# Substitutions in a nanobody against a fungal heterokaryon incompatibility protein

The target is a heterokaryon incompatibility domain-containing protein from leotiomyceta.

Target sequence: MSFKYDTLDPNQRQIRLLSIHRSIVGRGPIHCSLHTVSLDDSPEFEAISYVWGTEDATEHIFLDGNAFYVKPNVAKALYQLRRKSRRRIVWVDTICINQCDIDERNTQVPLMATIYTTAD

Starting nanobody, numbered sequentially along the chain: QVQLVESGGGSVQAGGSLRLSCAASGNISSIYQIGWFRQAPGKEREGVAALLWSDGDTYYADSVKGRFTVSLDNAKNTVYLQMNSLKPEDTALYYCAALVIPESDSPDLLGDDFYWGQGTQVTVSA

In silico complex, binder last:
Amino acid sequence: MSFKYDTLDPNQRQIRLLSIHRSIVGRGPIHCSLHTVSLDDSPEFEAISYVWGTEDATEHIFLDGNAFYVKPNVAKALYQLRRKSRRRIVWVDTICINQCDIDERNTQVPLMATIYTTAD
Amino acid sequence: QVQLVESGGGSVQAGGSLRLSCAASGNISSIYQIGWFRQAPGKEREGVAALLWSDGDTYYADSVKGRFTVSLDNAKNTVYLQMNSLKPEDTALYYCAALVIPESDSPDLLGDDFYWGQGTQVTVSA
Repeated sequence: MSFKYDTLDPNQRQIRLLSIHRSIVGRGPIHCSLHTVSLDDSPEFEAISYVWGTEDATEHIFLDGNAFYVKPNVAKALYQLRRKSRRRIVWVDTICINQCDIDERNTQVPLMATIYTTAD
Repeated sequence: QVQLVESGGGSVQAGGSLRLSCAASGNISSIYQIGWFRQAPGKEREGVAALLWSDGDTYYADSVKGRFTVSLDNAKNTVYLQMNSLKPEDTALYYCAALVIPESDSPDLLGDDFYWGQGTQVTVSA
């Protein structure tokens, strides 16, 4: 099975947030879920700002139960965030924006400044 | 939404074995990981063994690897922890724990949740 994005409503200032699931032993693959929220609902999250490396997206995570490929530096950041004791709700542009949907990118990229200033 | 009931704790001498059971009920289709934590007096709770619900893959803390085995009986929705070659350091209150994927539409409730059993005492005498 492959992961598929739900549609965002740009009129409601919707974004996706990534919930990084905990691990009982702190081992095993990263499991995450995506949640559509409105910025108008004052969601609590951290925004991840990384300079993307030149490496291919060869690491897989499970996003809503489906394999999803990310670059190794993204996977490393997710592993570190999974180890924290508090809630792991994050925004990551390569995951939270459907990069293959040009219309979505055109509406989401202008929101990025607001996302970073709204984030914890 | 998920209820967990442990059993099987007790006292044993070093080198002995015990088998813990954890019966899961409720919304078990939402479980993605189930397993065991333990907490000795004055110490932080630590995860010792886990099983991914969907495919049965297992993971262990280094301190118990090779001695403990977690397994699932799908027909009974029961997870077992077989503990062999027990050491006094394994003495702790053992908790069954389930991690579920949240289905909340609320922006304040986006993380996963643990569901906990009541705990069962394991005591290993030297």

Every structure and outcome described here is computed by a model, and none has been tested at the bench.

## Round 1: Tyr32 to Gly, Gln33 to Glu, Glu103 to Pro

Two of these binder positions sit in CDR1 and one in CDR3. In the starting design, Tyr32 lies against target His21 and hydrogen-bonds to the backbone of target Arg22. Gln33 rests on target Ile24 and hydrogen-bonds to its backbone, while Glu103 has no lasting contact.

The triple variant scores above the starting design and becomes the baseline. Glu33 keeps the bond to the Ile24 backbone and adds one to target Ser23. Gly32 and Pro103 make only light contact. The binder also settles differently on the target, and its Leu99 moves from Arg22, Ser23 and Ile24 to His21 and His31. Glu33's added hydrogen bond probably helps, but the three substitutions arrive together and the gain cannot be divided among them.

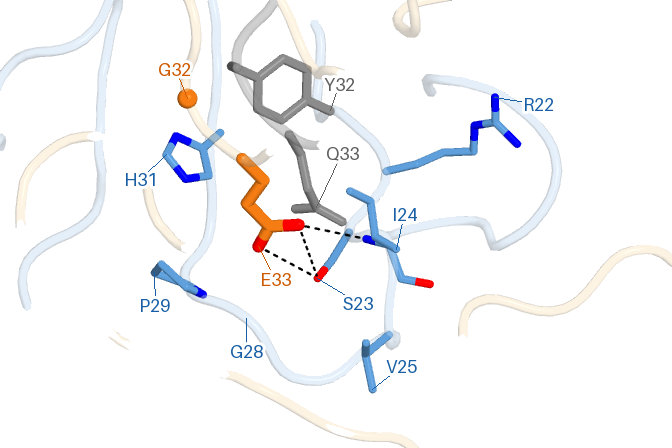
Tyr32 to Gly and Gln33 to Glu, with the old side chains in gray, the new ones in orange and target residues including Arg22, Ser23, Ile24 and His31 in blue. Each close-up shows one of several predicted models, with close polar atoms joined by dashes; the text follows the consensus of the predictions, so the two can differ.

## Round 2: Asp113 to Thr

Asp113, in CDR3, is busy in the baseline. It forms a salt bridge with target Arg22 and hydrogen bonds to His21 and to the Arg22 backbone, and it lies against His21 and Arg87.

With Thr here, predicted affinity falls by a large margin, so the baseline stays. Thr113 only grazes Arg22. This is a single substitution, so the drop belongs to it. The likely reason is charge: Thr is neutral and cannot replace the salt bridge that Asp makes with an arginine.

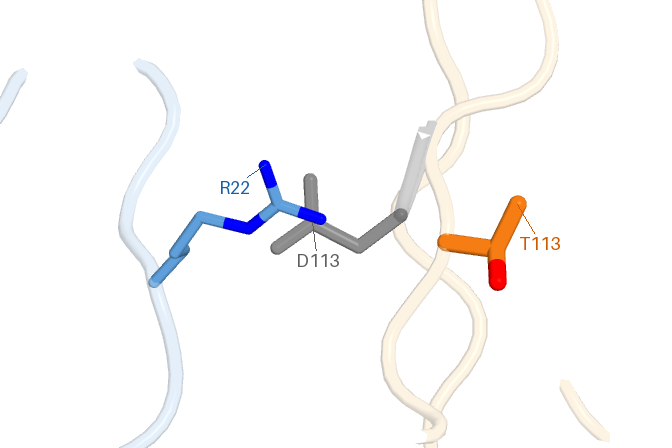
Asp113 to Thr beside target Arg22, with the old binder laid onto the new pose.

## Round 3: Gly35 to Leu, Tyr59 to Ile, Leu109 to Ile

Gly35, in CDR1, lightly meets target Ile24. Tyr59, in CDR2, covers target Arg27, Gly28 and Pro29. Leu109, in CDR3, sits against target His35 and Ile89.

This variant is predicted to bind far more weakly than the baseline, which is kept. The model finds no placement it trusts, so there are no new contacts to read. Leu is much bulkier than Gly, and Ile lacks the aromatic ring of Tyr. Either change could be at fault, but the round does not separate them.

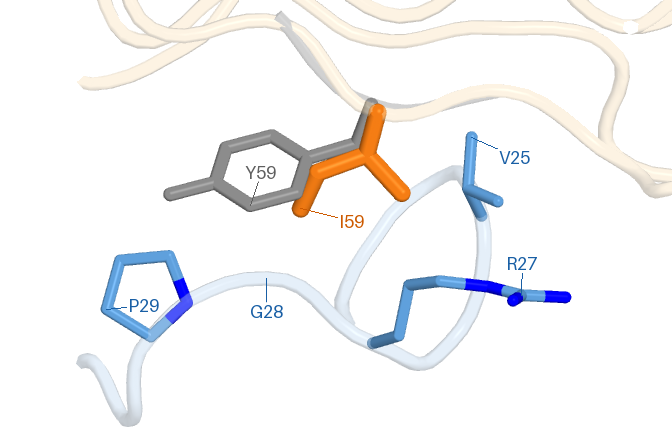
Tyr59 to Ile near target Val25, Arg27, Gly28 and Pro29, with the variant laid onto the earlier design's pose.

## Round 4: Glu33 to Asp, Leu110 to His

Glu33 contributes its hydrogen bonds to target Ser23 and the Ile24 backbone. Leu110, in CDR3, makes slight contact with target Arg87.

The pair scores far below the baseline, which is unchanged. Again the model commits to no reliable arrangement. Asp keeps the negative charge of Glu but is one carbon shorter, so it may not reach the same partners. The part played by His110 remains unknown.

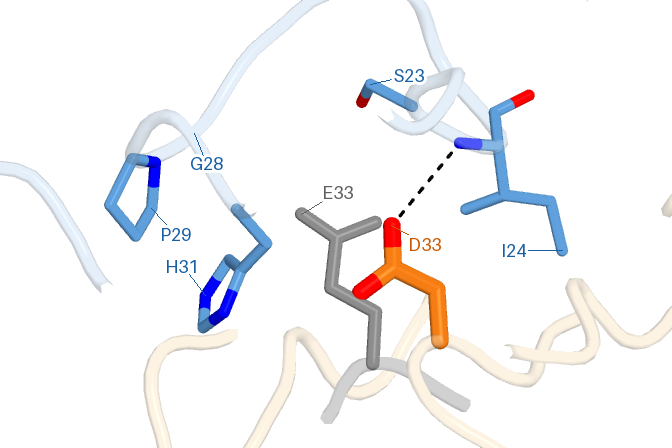
Glu33 to Asp, with target Ser23, Ile24, Gly28, Pro29 and His31 drawn.

## Round 5: Ile34 to Phe, Ile101 to Val, Gly111 to Asn

Ile34, in CDR1, has a light contact with target Ile24. Ile101, in CDR3, rests on target His21, His31 and Asp64. Gly111, also in CDR3, uses its backbone to hydrogen-bond to target Arg87.

Predicted affinity decreases sharply, and the baseline carries on. No dependable pose emerges. Two of the changes add bulk (Phe for Ile, Asn for Gly) and one trims it (Val for Ile). A poorer fit is a reasonable guess, though nothing shows which position causes it.

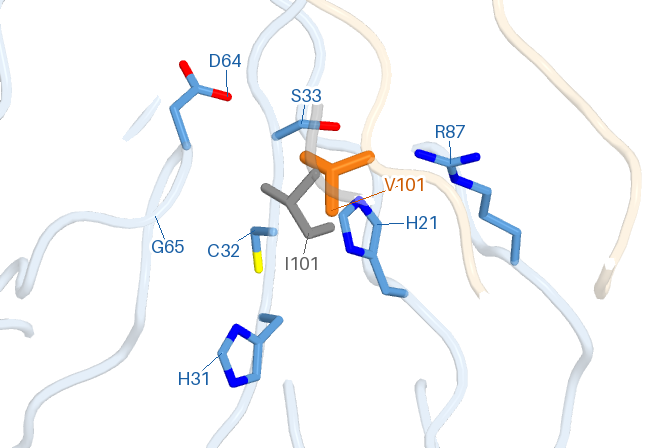
Ile101 to Val, with target residues including His21, His31, Asp64 and Arg87 drawn.

## Round 6: Tyr59 to Lys, Phe114 to Ser

Tyr59 still covers target Arg27, Gly28 and Pro29. Phe114, near the end of CDR3, lies against target Arg22 and Ile24.

The double variant is predicted to bind much more weakly, so neither substitution is retained. Lys59 now touches target Val25 and sits close to Lys84, while Ser114 hydrogen-bonds to Arg22. The binder shifts, and its framework Asp62 loses a salt bridge with target Arg27. Placing a positive lysine near another lysine is probably unfavorable, but the loss of Phe114 may matter just as much.

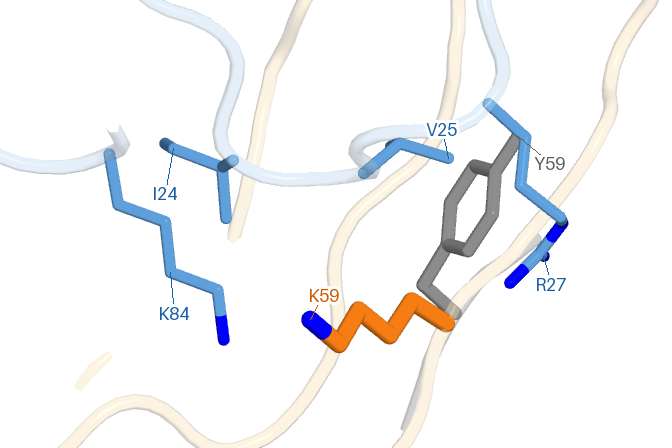
Tyr59 to Lys near target Ile24, Val25, Arg27 and Lys84, with the old binder laid onto the new pose.

## Round 7: Leu110 to Tyr

In the baseline, Leu110 does little more than brush target Arg87.

With Tyr in its place, the design scores above the baseline and replaces it. Tyr110 lies against target Glu44 and Ile89, and its side chain hydrogen-bonds to the Glu44 backbone. Nearby, Asp113 exchanges its salt bridge with target Arg22 for one with Arg87. Since this is the only substitution, the predicted gain is its own. Tyr is larger than Leu and has a polar hydroxyl, which likely lets it use a part of the target that Leu leaves almost untouched.

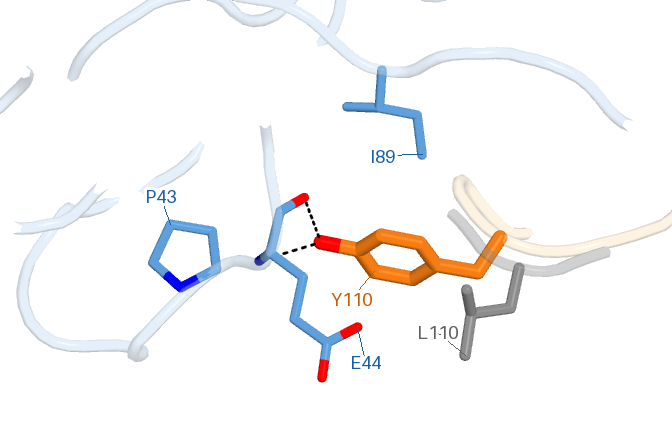
Leu110 to Tyr, with target Pro43, Glu44 and Ile89 drawn.

## Round 8: Glu33 to Ile, Ile34 to Phe, Leu99 to Arg

In the new baseline, Glu33 lies against target Ile24 and hydrogen-bonds to its backbone. Ile34 touches Ile24 lightly, and Leu99, in CDR3, nestles against target His21 and His31.

Predicted affinity falls steeply, and the baseline is unchanged. The model offers no pose worth interpreting. One plausible cause is charge: the binder loses a negative side chain and gains a positive one close to target Arg22. Phe34 is a further unknown.

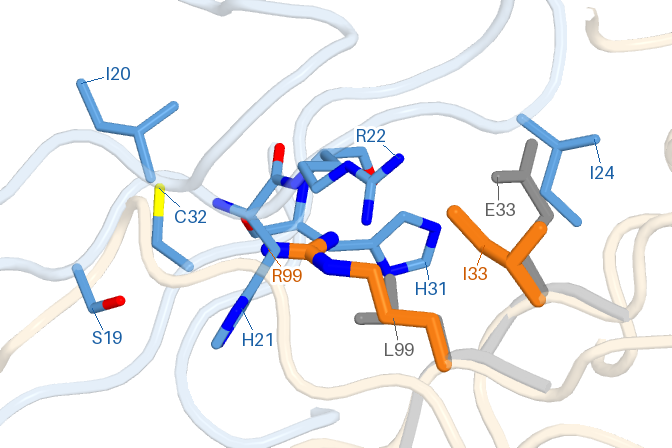
Glu33 to Ile and Leu99 to Arg near target residues including His21, Arg22, Ile24 and His31, with the variant laid onto the earlier design's pose.

## Round 9: Leu99 to Tyr

Leu99 again starts from its place against target His21 and His31, this time as the only position altered.

The variant scores far below the baseline and is dropped. Tyr99 nonetheless keeps both histidine contacts and adds a hydrogen bond to His21. The losses are elsewhere: Ile101 leaves His21, Asp112 gives up a backbone hydrogen bond to Arg87, and Asp113 no longer bonds to the Arg22 backbone. The larger Tyr may disturb its CDR3 neighbors, so a new hydrogen bond need not pay for itself.

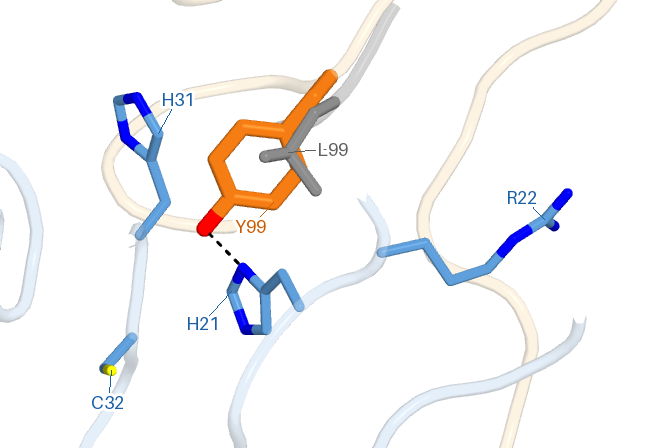
Leu99 to Tyr, with target His21, Arg22, His31 and Cys32 drawn.

## Round 10: Glu33 to Gln, Phe114 to Leu

Glu33 holds target Ile24 and its backbone, and Phe114 lies against target Arg22 and Ile24.

Together the substitutions are predicted to weaken binding greatly, and the baseline stands. Gln33 reproduces the contacts of Glu33, whereas Leu114 keeps Arg22 but loses Ile24. Leu99 also slides from the two histidines to Arg22, Ser23 and Ile24. The missing aromatic ring at 114 is one likely contributor and the missing charge at 33 another; the round cannot weigh them.

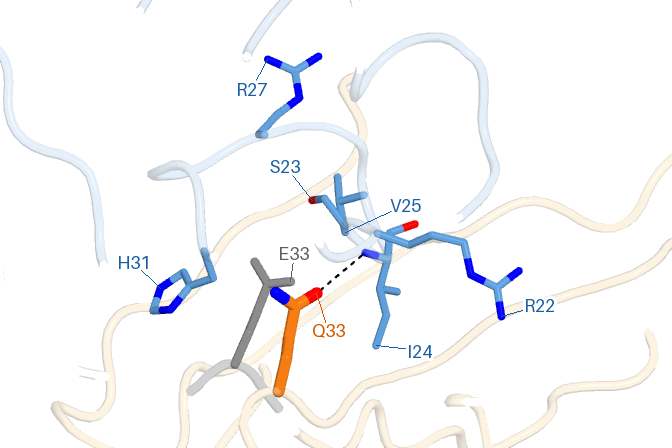
Glu33 to Gln, with target residues including Arg22, Ser23, Ile24 and Arg27 drawn.

## Round 11: Phe114 to Tyr

Phe114 is now changed alone, from its position against target Arg22 and Ile24. Tyr keeps the ring and adds a hydroxyl.

Predicted affinity drops far below that of the baseline, which remains in place. Tyr114 holds both old contacts, and its side chain gains hydrogen bonds to the backbones of Arg22 and Ile24. Asp112 loses its backbone bond to Arg87, and Asp113 draws back from Arg22. The added polar group may suit this spot poorly, but the contacts do not really explain so large a fall.

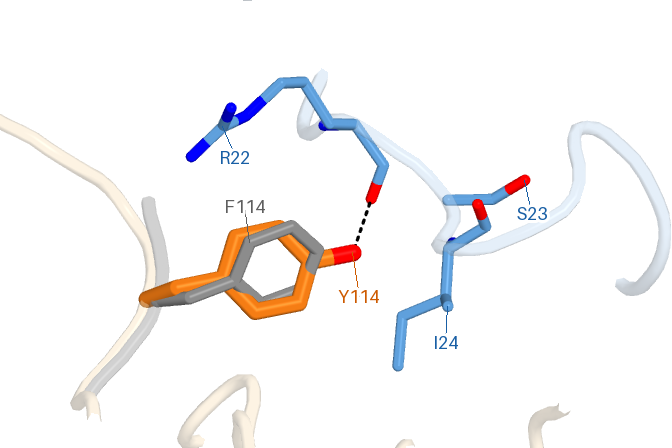
Phe114 to Tyr, with target Arg22, Ser23 and Ile24 drawn.

## Round 12: Leu52 to Phe, Leu99 to Ile, Asp108 to Glu

Leu52, in CDR2, sits against target Pro29 and Phe62. Leu99 contacts His21 and His31, and Asp108, in CDR3, skims Arg87.

This combination is predicted to bind far more weakly, leaving the baseline as it was. Phe52 trades Phe62 for His31, Ile99 turns to Ser23 and Ile24, and Glu108 has no lasting contact. Asp113 loses its hydrogen bonds to His21 and the Arg22 backbone. The different shapes at 52 and 99 may unsettle the surrounding loops, but the blame cannot be assigned.

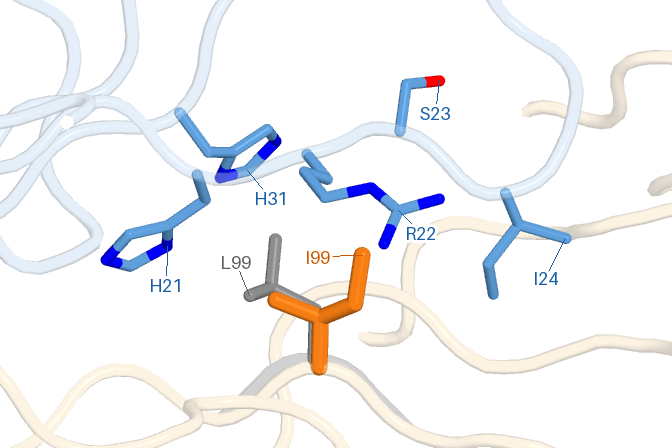
Leu99 to Ile, with target His21, Arg22, Ser23, Ile24 and His31 drawn.

## Round 13: Leu52 to Ile, Leu109 to Ile

Leu52 holds target Pro29 and Phe62. Leu109 sits against His35 and Ile89, and its backbone hydrogen-bonds to Arg87.

The pair scores above the baseline and becomes the new one. Ile52 keeps both contacts. Ile109 keeps His35 and the backbone bond but gives up Ile89. Elsewhere, Glu33 regains its bond to Ser23, Tyr59 reaches Val25 and Pro102 meets His21, while Asp113 loses its salt bridge with Arg87. Ile matches Leu in size and greasiness, which probably explains why most local contacts survive. How the gain splits between the two is unknown. Leu109 to Ile also appears in round 3, so that round's loss is more likely to stem from its companions.

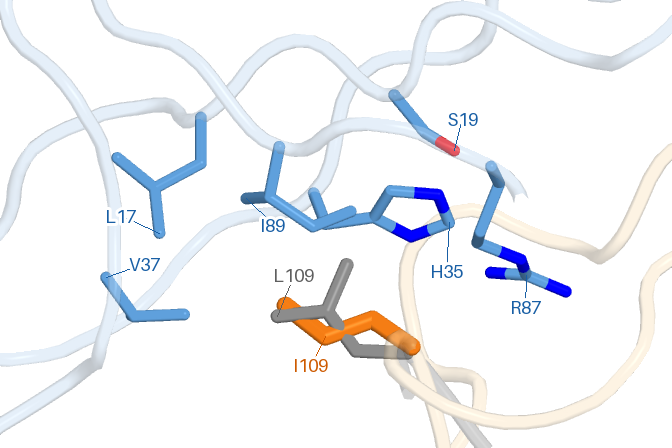
Leu109 to Ile, with target residues including His35, Val37, Arg87 and Ile89 drawn.

## Round 14: Leu99 to Phe, Phe114 to Leu

Leu99 occupies its place by target His21 and His31, and Phe114 lies against Arg22 and Ile24.

Predicted affinity decreases greatly, and the baseline is kept. Phe99 leaves the histidines and only skims Arg22, while Leu114 retains Arg22 alone. Contacts from Glu33 to Ser23, Tyr59 to Val25 and Pro102 to His21 also vanish. Phe is probably too large for the space Leu99 fills, although the change at 114 clouds the reading.

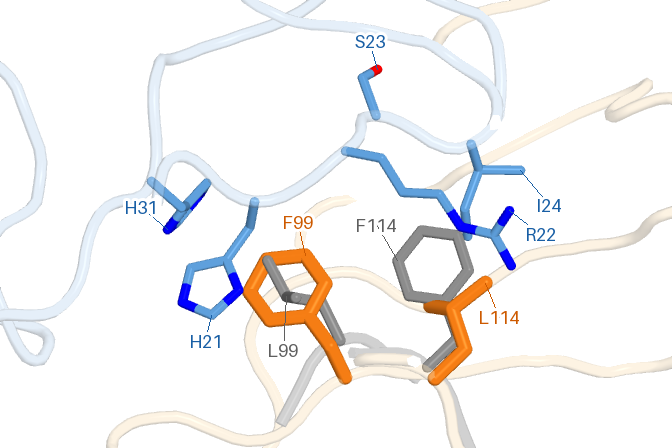
Leu99 to Phe and Phe114 to Leu, with target His21, Arg22, Ser23, Ile24 and His31 drawn.

## Round 15: Asp113 to Glu, Phe114 to Arg

Asp113 has its salt bridge with target Arg22, its hydrogen bonds to His21 and the Arg22 backbone, and its contact with Arg87. Phe114 covers Arg22 and Ile24.

The variant scores far below the baseline and goes no further. Glu113 is left with a faint touch on Arg87, and Arg114 lies against Arg22, placing two positive charges close together. That repulsion is a likely part of the loss. The longer Glu may be another, since it keeps the charge of Asp but not its contacts.

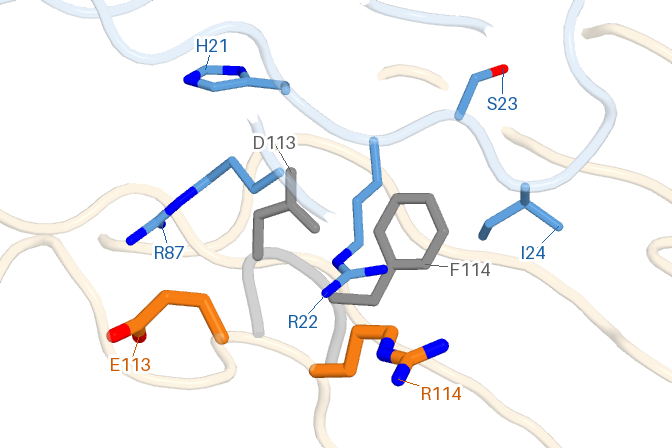
Asp113 to Glu and Phe114 to Arg, with target His21, Arg22, Ser23, Ile24 and Arg87 drawn.

## Round 16: Glu33 to Ile, Asp113 to Trp

Glu33 bonds to target Ser23 and the Ile24 backbone, and Asp113 keeps its polar network around His21 and Arg22.

The double variant is predicted to bind far more weakly, so the baseline holds. No trustworthy pose is available. Both substitutions remove a negative charge from an interface rich in target arginines, which probably hurts, but their separate effects are unresolved.

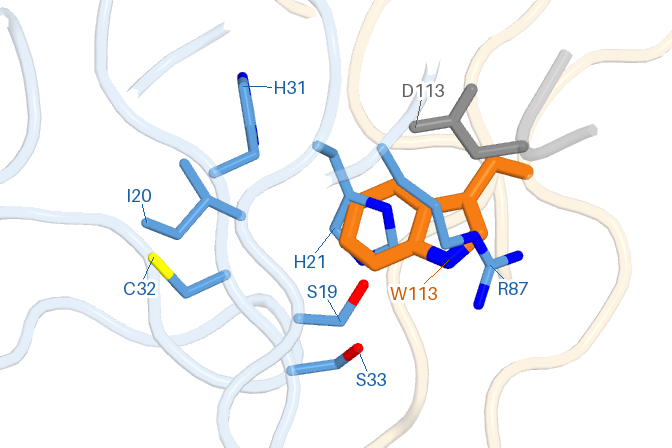
Asp113 to Trp near target residues including His21, His31 and Arg87, with the variant laid onto the earlier design's pose.

## Round 17: Ala50 to Ile, Tyr59 to Ile

Ala50, in CDR2, sits against target Ile24. Tyr59 now covers Val25, Gly28 and Pro29.

Predicted affinity falls far below the baseline, and neither substitution is adopted. The model again settles on no reliable pose. Ile is bulkier than Ala at 50 and lacks the aromatic ring at 59; either could contribute.

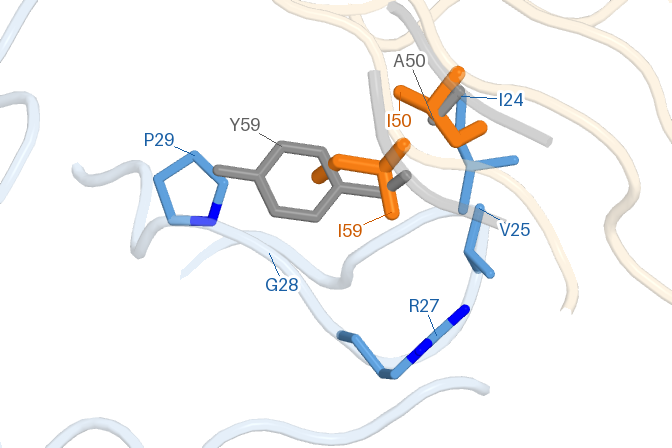
Ala50 to Ile and Tyr59 to Ile, with target Ile24, Val25, Arg27, Gly28 and Pro29 drawn.

## The best design and what this target wants

The best design is the one from round 13. It carries Gly32, Glu33, Ile52, Pro103, Ile109 and Tyr110, and is predicted to bind far more tightly than the starting nanobody.

Final design: QVQLVESGGGSVQAGGSLRLSCAASGNISSIGEIGWFRQAPGKEREGVAALIWSDGDTYYADSVKGRFTVSLDNAKNTVYLQMNSLKPEDTALYYCAALVIPPSDSPDIYGDDFYWGQGTQVTVSA

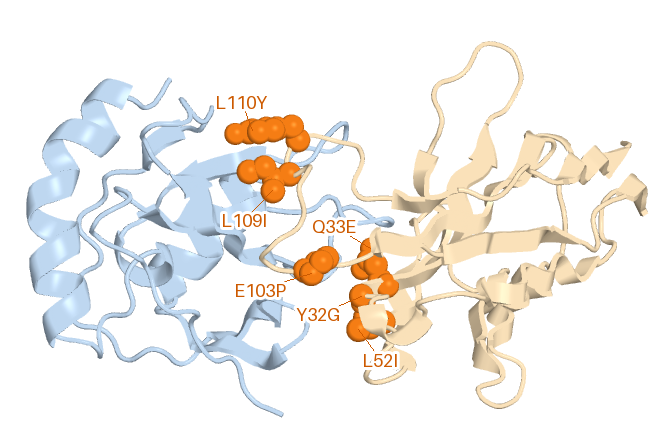
The whole final complex, with the target in pale blue, the binder in pale orange and the side chains that differ from the start as orange spheres.

The predictions favor a binder that sets acidic side chains against the target's arginines. Asp113 is the clearest case: Thr alone costs a great deal, and Glu and Trp also fail, though each alongside another change. Asp62 supports the same idea through its salt bridge with Arg27. Glu33 looks favorable beside Ser23 and Ile24, but every test there involves other substitutions.

Position 114 favors Phe over Arg22 and Ile24. Tyr fails there on its own, and Ser, Leu and Arg fail in combinations. Position 99 favors Leu between His21 and His31. Tyr fails alone, while Arg, Ile and Phe fail in company. Tyr59 seems worth keeping over Gly28 and Pro29, since Ile and Lys both accompany losses.

Tyr110 is the best-isolated gain, reaching Glu44 and Ile89. Ile at 52 and 109 is favored as a pair, against Pro29 and Phe62 and against His35. The values of Gly32 and Pro103 remain unseparated.

The predictions advise against adding positive charge near Arg22 or Lys84, and against removing Asp113. They also suggest caution with extra bulk at Gly35, Ala50 and Gly111, although none of those was tested alone. Finally, an added hydrogen bond is no guarantee: Tyr gains one or more at both 99 and 114, yet both variants are predicted to bind far more weakly.